# Shaping an antibody Fv against an ascorbate-specific IIB component

A glycine-rich loop gives a binder few side chains to grip, while the greasy face of a helix offers plenty of surface but few directional bonds. This site presents both, along with polar residues that are costly to bury without a partner. The target is the ascorbate-specific IIB component of a phosphotransferase (PTS) system from Entomoplasmatales, possibly a single domain of it. Every structure here is a prediction, and every binding outcome is inferred from those structures without any measurement.

Target sequence: MKFVAVCGQGLGSSLIIEMSIRDILISMGRDDIEVEHTNLNSFNNGDPSIDAVICGIDLADSIDFENKIVLNNLLDKEEIEEKLSEFFKENAM

Starting Fv: VH: EVQLVESGGGLVQPGGSLRLSCAASGYTILFDWTHWVRQAPGKGLEWVARVYPITGSTSYNQKFKGRFTLSVDNSKNTAYLQMNSLRAEDTAVYYCARGEIEWWGQGTLVTVSS VL: DIQMTQSPSSLSASVGDRVTITCRSSQSITYSNGLALLHWYQQKPGKAPKLLIYTVSFLHSGVPSRFSGSGSGTDFTLTISSLQPEDFATYFCSQLYSSTVTFGQGTKVEIK

Residues are numbered sequentially along each chain, not by an antibody numbering scheme. The heavy chain faces the target loop G8–G10 and the regions around target N41 and D58, while the light chain lies along the helix bearing target L15, I16 and M19. Each design is compared with the reference, the best design so far, which is initially the starting Fv.

## 1. Heavy D32E

Heavy D32, in CDR-H1, hydrogen bonds to target N39 and N41. With glutamate here, the design is predicted to bind better and becomes the reference. Heavy E32 keeps only the N41 bond, while heavy F31 gains contact with target L59. The longer side chain may let the loop settle more comfortably.

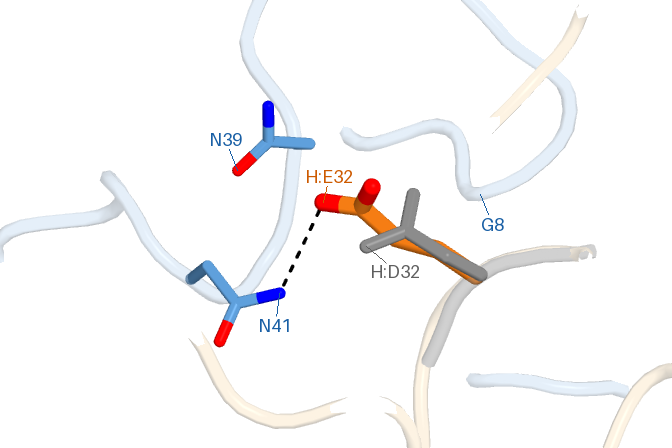
Heavy D32E beside target G8, N39 and N41, with the old side chain gray, the new one orange and target residues blue. In every panel, a dashed line is a polar contact in that particular model; the text goes by what most predictions agree on, which may be fewer bonds.

## 2. Heavy E100N and light T55M

Heavy E100, in CDR-H3, lies against target Q9, G10 and S13, hydrogen bonding to S13 and to the G12 and S13 backbone. Light T55, in CDR-L2, touches target L15 and I16. Predicted affinity is much lower, and the pair is dropped. Heavy N100 bonds to target S13 and the L11 backbone but gives up the original backbone bonds, while light M55 adds target G12. Losing the carboxylate is a plausible cause, though the substitutions cannot be separated.

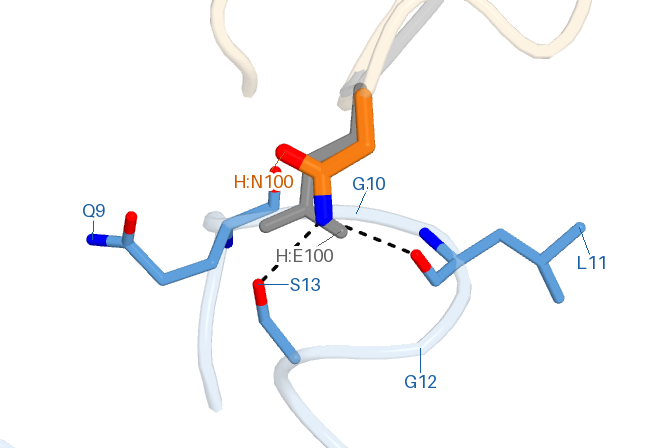
Heavy E100N with target Q9 through S13.

## 3. Heavy E102L

Heavy E102, also in CDR-H3, touches target G10 and L11 and hydrogen bonds to the L11 backbone. Leucine is computed to be strongly unfavorable. The Fv adopts a different pose, with heavy L102 against target L15, I16 and M19. Leucine's side chain cannot accept a hydrogen bond, so the glutamate probably helps fix the original orientation.

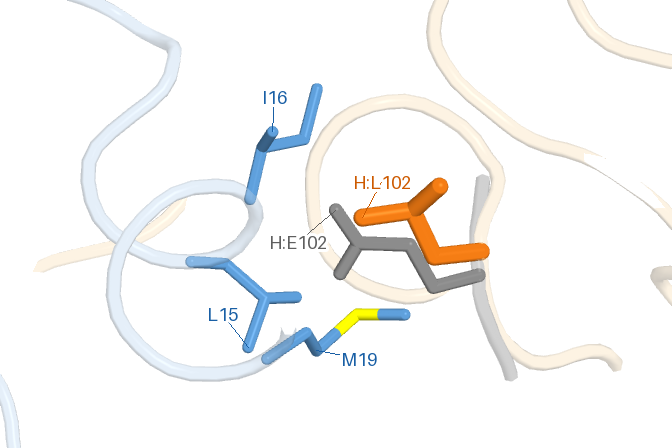
Heavy E102L near target L15, I16 and M19, with the old binder overlaid on the new pose.

## 4. Heavy F31M and light Y54L

Heavy F31 rests against target L40, L59 and S62, and light Y54, a framework residue, against target L11. This design is predicted to bind far worse. Its placement on the target is too uncertain to read contacts from. Either aromatic ring, or both, may supply a shape that an aliphatic chain cannot.

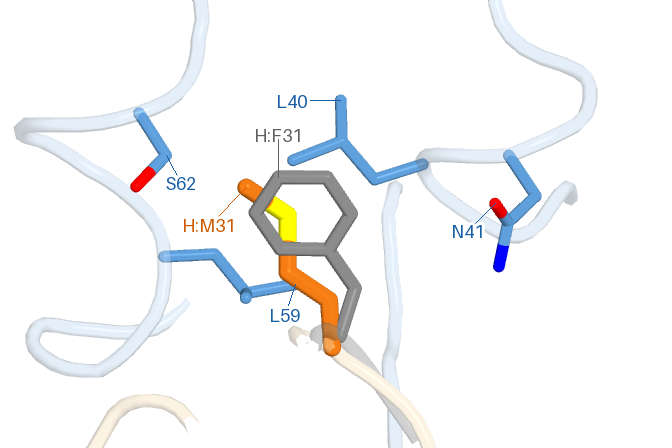
Heavy F31M, overlaid on the reference pose, with target L40, N41, L59 and S62.

## 5. Heavy E32D and heavy E100D

Both glutamates are shortened: heavy E32, which bonds to target N41, and heavy E100, which bonds at target G12 and S13. Predicted affinity is lower. Heavy D32 only grazes target G8–G10, heavy D100 keeps the S13 bonds but loses G12, and heavy W33 lets go of target Q9. Charge is unchanged, which suggests that reach matters at one or both positions.

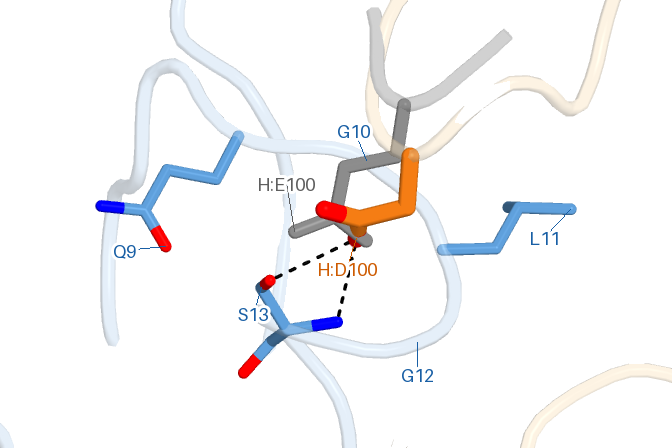
Heavy E100D with target Q9 through S13.

## 6. Heavy I54K

Heavy I54, in CDR-H2, only brushes target D58, L59 and S62. The lysine design is predicted to bind worse, although heavy K54 forms a salt bridge with target D61 and a hydrogen bond to the D58 backbone. These contacts do not explain the result. Possibly they fail to repay the cost of desolvating and ordering a flexible, charged side chain.

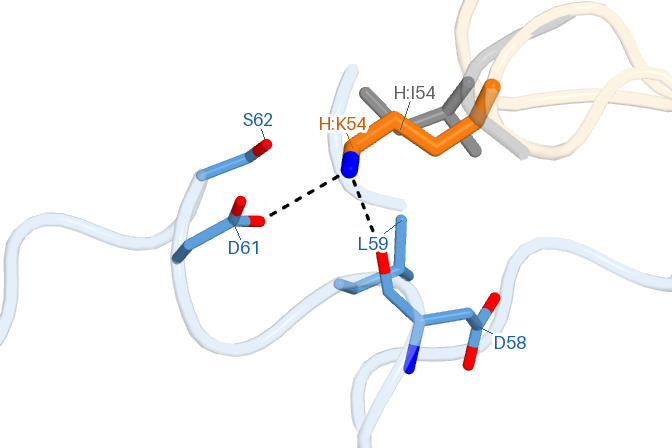
Heavy I54K with target D58, L59, D61 and S62.

## 7. Heavy E100V

Valine alone replaces the glutamate that bonds at target G12 and S13. The substitution is computed to be highly unfavorable, and no reliable binding arrangement emerges. Backbone NH groups at the start of a helix need acceptors, which a carboxylate supplies and valine's side chain cannot. Heavy E100 therefore looks like an anchor.

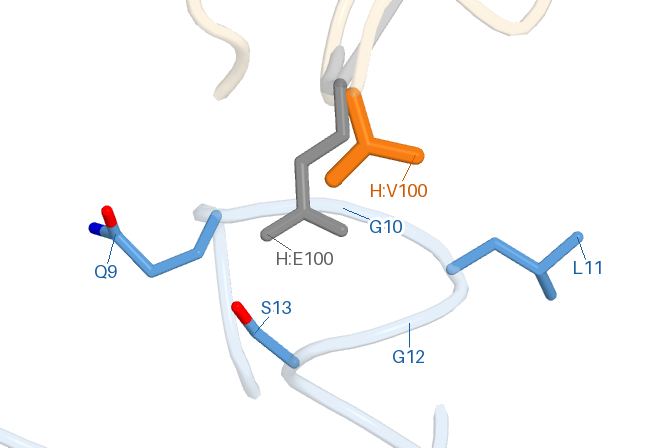
Heavy E100V, overlaid on the reference pose, with target Q9 through S13.

## 8. Heavy T28Y and light S32W

Heavy T28 bonds to target N41 through its backbone, and light S32, in CDR-L1, scarcely reaches target K77. Predicted affinity is higher, and both substitutions enter the reference. Heavy Y28 keeps the backbone bond. Light W32 spreads across target S20, I24 and K77 and hydrogen bonds to the L75 backbone. An indole, offering both broad surface and an NH donor, suits this mixed patch, but its share of the gain is not isolated.

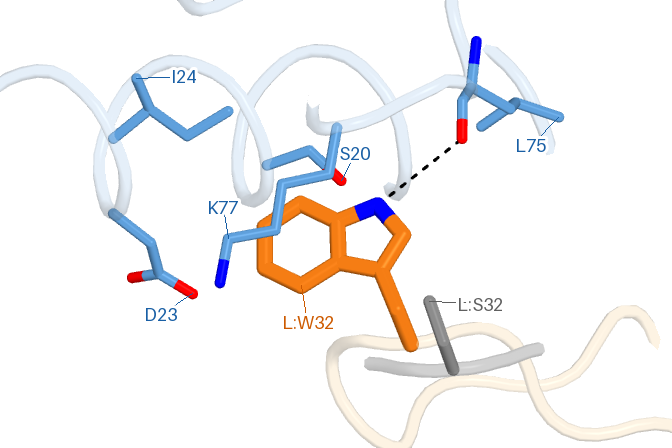
Light S32W with target S20, D23, I24, L75 and K77.

## 9. Heavy F31H and heavy E32H

Heavy F31 here touches target L40, and heavy E32 bonds to target N41. With both as histidine, the design is predicted to bind much worse. Heavy H31 still meets L40, but heavy H32 makes only glancing contacts, and heavy Y28 also loses its N41 bond. Weaker attachment to target N41 is a likely contributor.

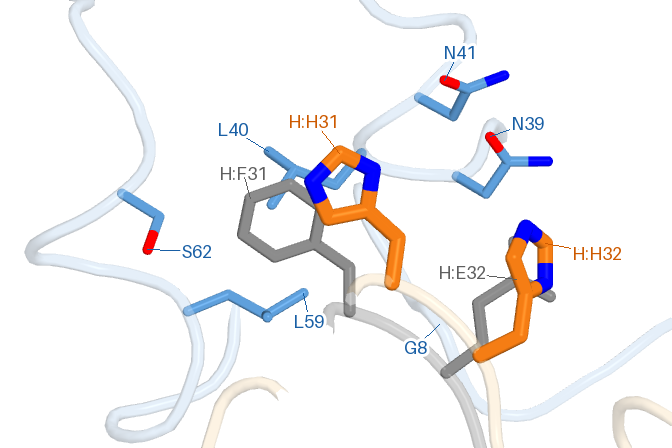
Heavy F31H and E32H near target N39, L40, N41 and L59.

## 10. Heavy I54R and light L35I

In this reference heavy I54 contacts target L59, and light L35, in CDR-L1, contacts target I16 and M19. The pair is computed to be very unfavorable. Light I35 keeps the same neighbors, while heavy R54 trades L59 for hydrogen bonds to target S62 and the D58 backbone. As with lysine, a long cation may fit poorly here, though the light-chain substitution could also contribute.

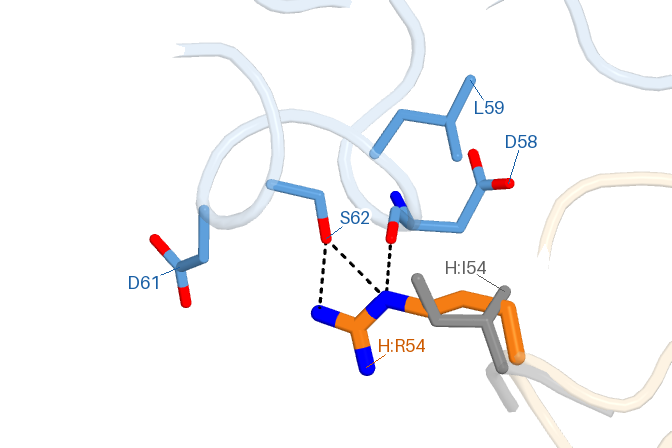
Heavy I54R with target D58, L59, D61 and S62.

## 11. Light L37Y

Light L37, in CDR-L1, sits against target G12 and I16. Predicted affinity is lower with tyrosine. Light Y37 keeps I16 and gains a hydrogen bond to target S13, but leaves G12. The contacts give no clear cause, although the ring may be too bulky this close to the helix.

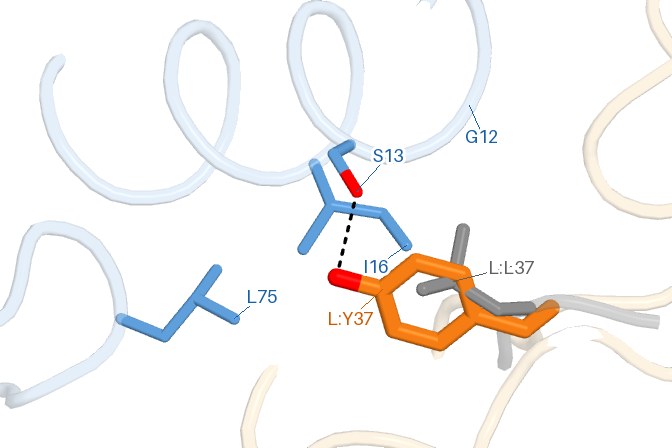
Light L37Y with target G12, S13, I16 and L75.

## 12. Heavy Y27N and light W32Q

Heavy Y27, in CDR-H1, leans on target N41, and light W32 covers target S20, I24 and K77 while bonding to the L75 backbone. This design is predicted to bind far worse. Neither new residue holds a lasting contact, and heavy Y28, W33 and Y52 lose interactions with target N41, Q9 and D58, respectively. The smaller amides probably cannot replace the rings' surface.

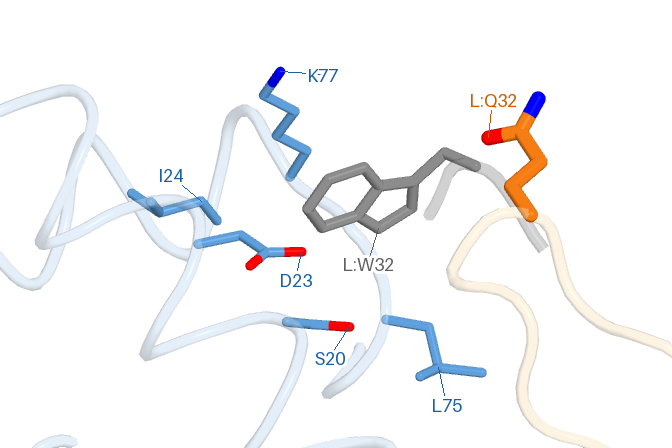
Light W32Q with target S20, D23, I24, L75 and K77.

## 13. Heavy Y27A

This time only the tyrosine against target N41 changes. Alanine is computed to be unfavorable. Heavy A27 still touches N41, but heavy E32 loses its bond to that residue, suggesting that the ring helps hold CDR-H1 in shape.

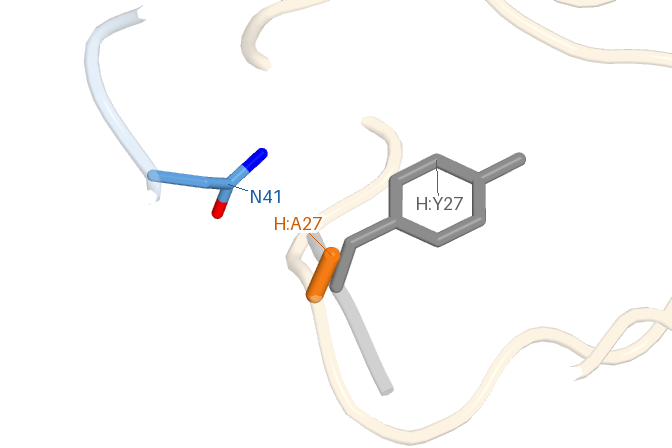
Heavy Y27A beside target N41.

## 14. Light L35Q and light T55V

Light L35 touches target I16 and M19, and light T55 touches target L15 and I16. The design is predicted to bind better and becomes the reference. Light Q35 keeps the same partners, light V55 adds target G12, and light F58 reaches target M19. Valine swaps threonine's hydroxyl for a methyl, plausibly suiting this nonpolar face, but neither substitution is tested alone.

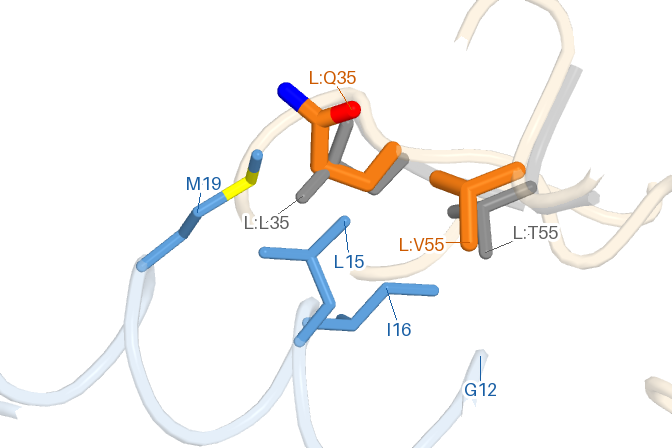
Light T55V and L35Q with target G12, L15, I16 and M19.

## 15. Heavy E100L

Leucine replaces the carboxylate bonded at target G12 and S13. Predicted affinity is far lower. Heavy L100 touches target Q9, G12 and S13 without hydrogen bonding, and heavy W33 loses its bond to Q9. As with valine, nonpolar bulk apparently cannot stand in for an acceptor.

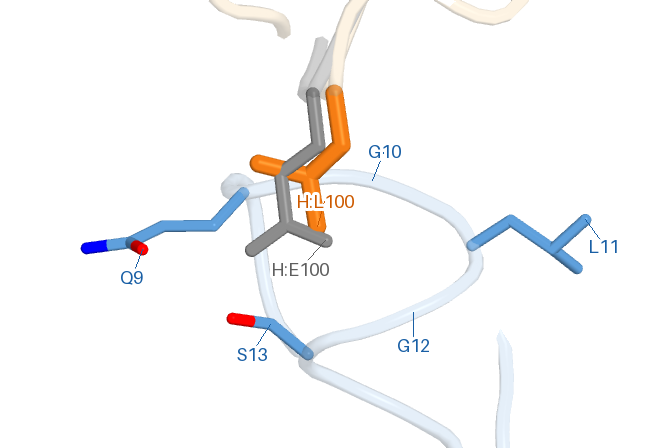
Heavy E100L with target Q9 through S13.

## 16. Heavy E32N and light Y31L

Heavy E32 bonds to target N41, and light Y31, in CDR-L1, spans target I16 and L75. The pair is computed to be strongly unfavorable. Heavy N32 merely skims target G8, heavy Y27 and Y28 release N41, and light L31 keeps only I16. Both replacements may be too short.

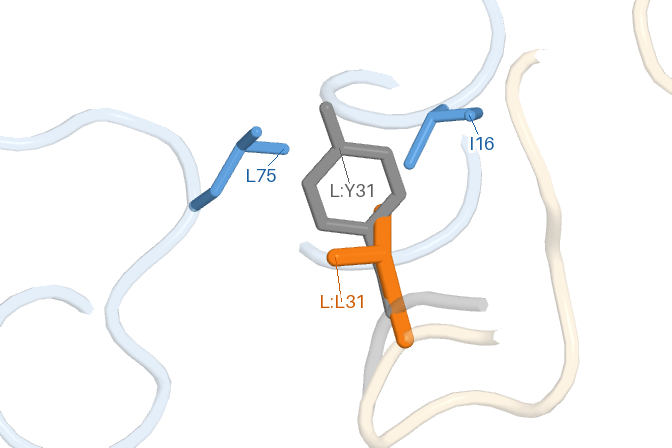
Light Y31L with target I16 and L75.

## The resulting Fv

Design 14 is the best overall, carrying heavy T28Y and D32E with light S32W, L35Q and T55V. It is predicted to bind far better than the starting Fv, with a confidently modelled interface.

Final Fv: VH: EVQLVESGGGLVQPGGSLRLSCAASGYYILFEWTHWVRQAPGKGLEWVARVYPITGSTSYNQKFKGRFTLSVDNSKNTAYLQMNSLRAEDTAVYYCARGEIEWWGQGTLVTVSS VL: DIQMTQSPSSLSASVGDRVTITCRSSQSITYWNGQALLHWYQQKPGKAPKLLIYVVSFLHSGVPSRFSGSGSGTDFTLTISSLQPEDFATYFCSQLYSSTVTFGQGTKVEIK

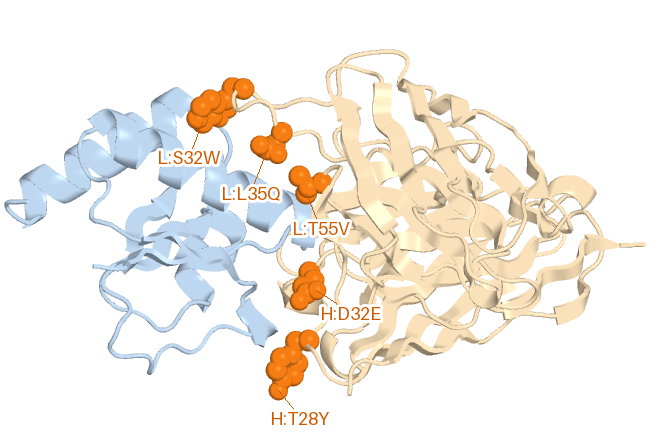
The final complex, with the target pale blue, the binder pale orange and side chains that differ from the start as orange spheres.

## What this target wants

The predictions favor glutamates at heavy 100 and 102, accepting hydrogen bonds from target L11–S13 at the start of the helix. Around target N41, they favor glutamate at heavy 32, supported by heavy Y27 and the backbone of heavy 28. Heavy F31, W33 and Y52 cover target L40, Q9 and D58, though the last two go untested.

On the light chain, the predictions favor compact nonpolar residues at 37 and 55 against target G12, L15 and I16, with aromatics at 31, 32 and 54 around them. Evidence for those aromatics and for light V55 comes from paired substitutions.

They disfavor nonpolar replacements for the CDR-H3 glutamates, shortening at heavy 32, long cations at heavy 54 and tyrosine at light 37. An added hydrogen bond or salt bridge is not enough on its own to raise predicted affinity.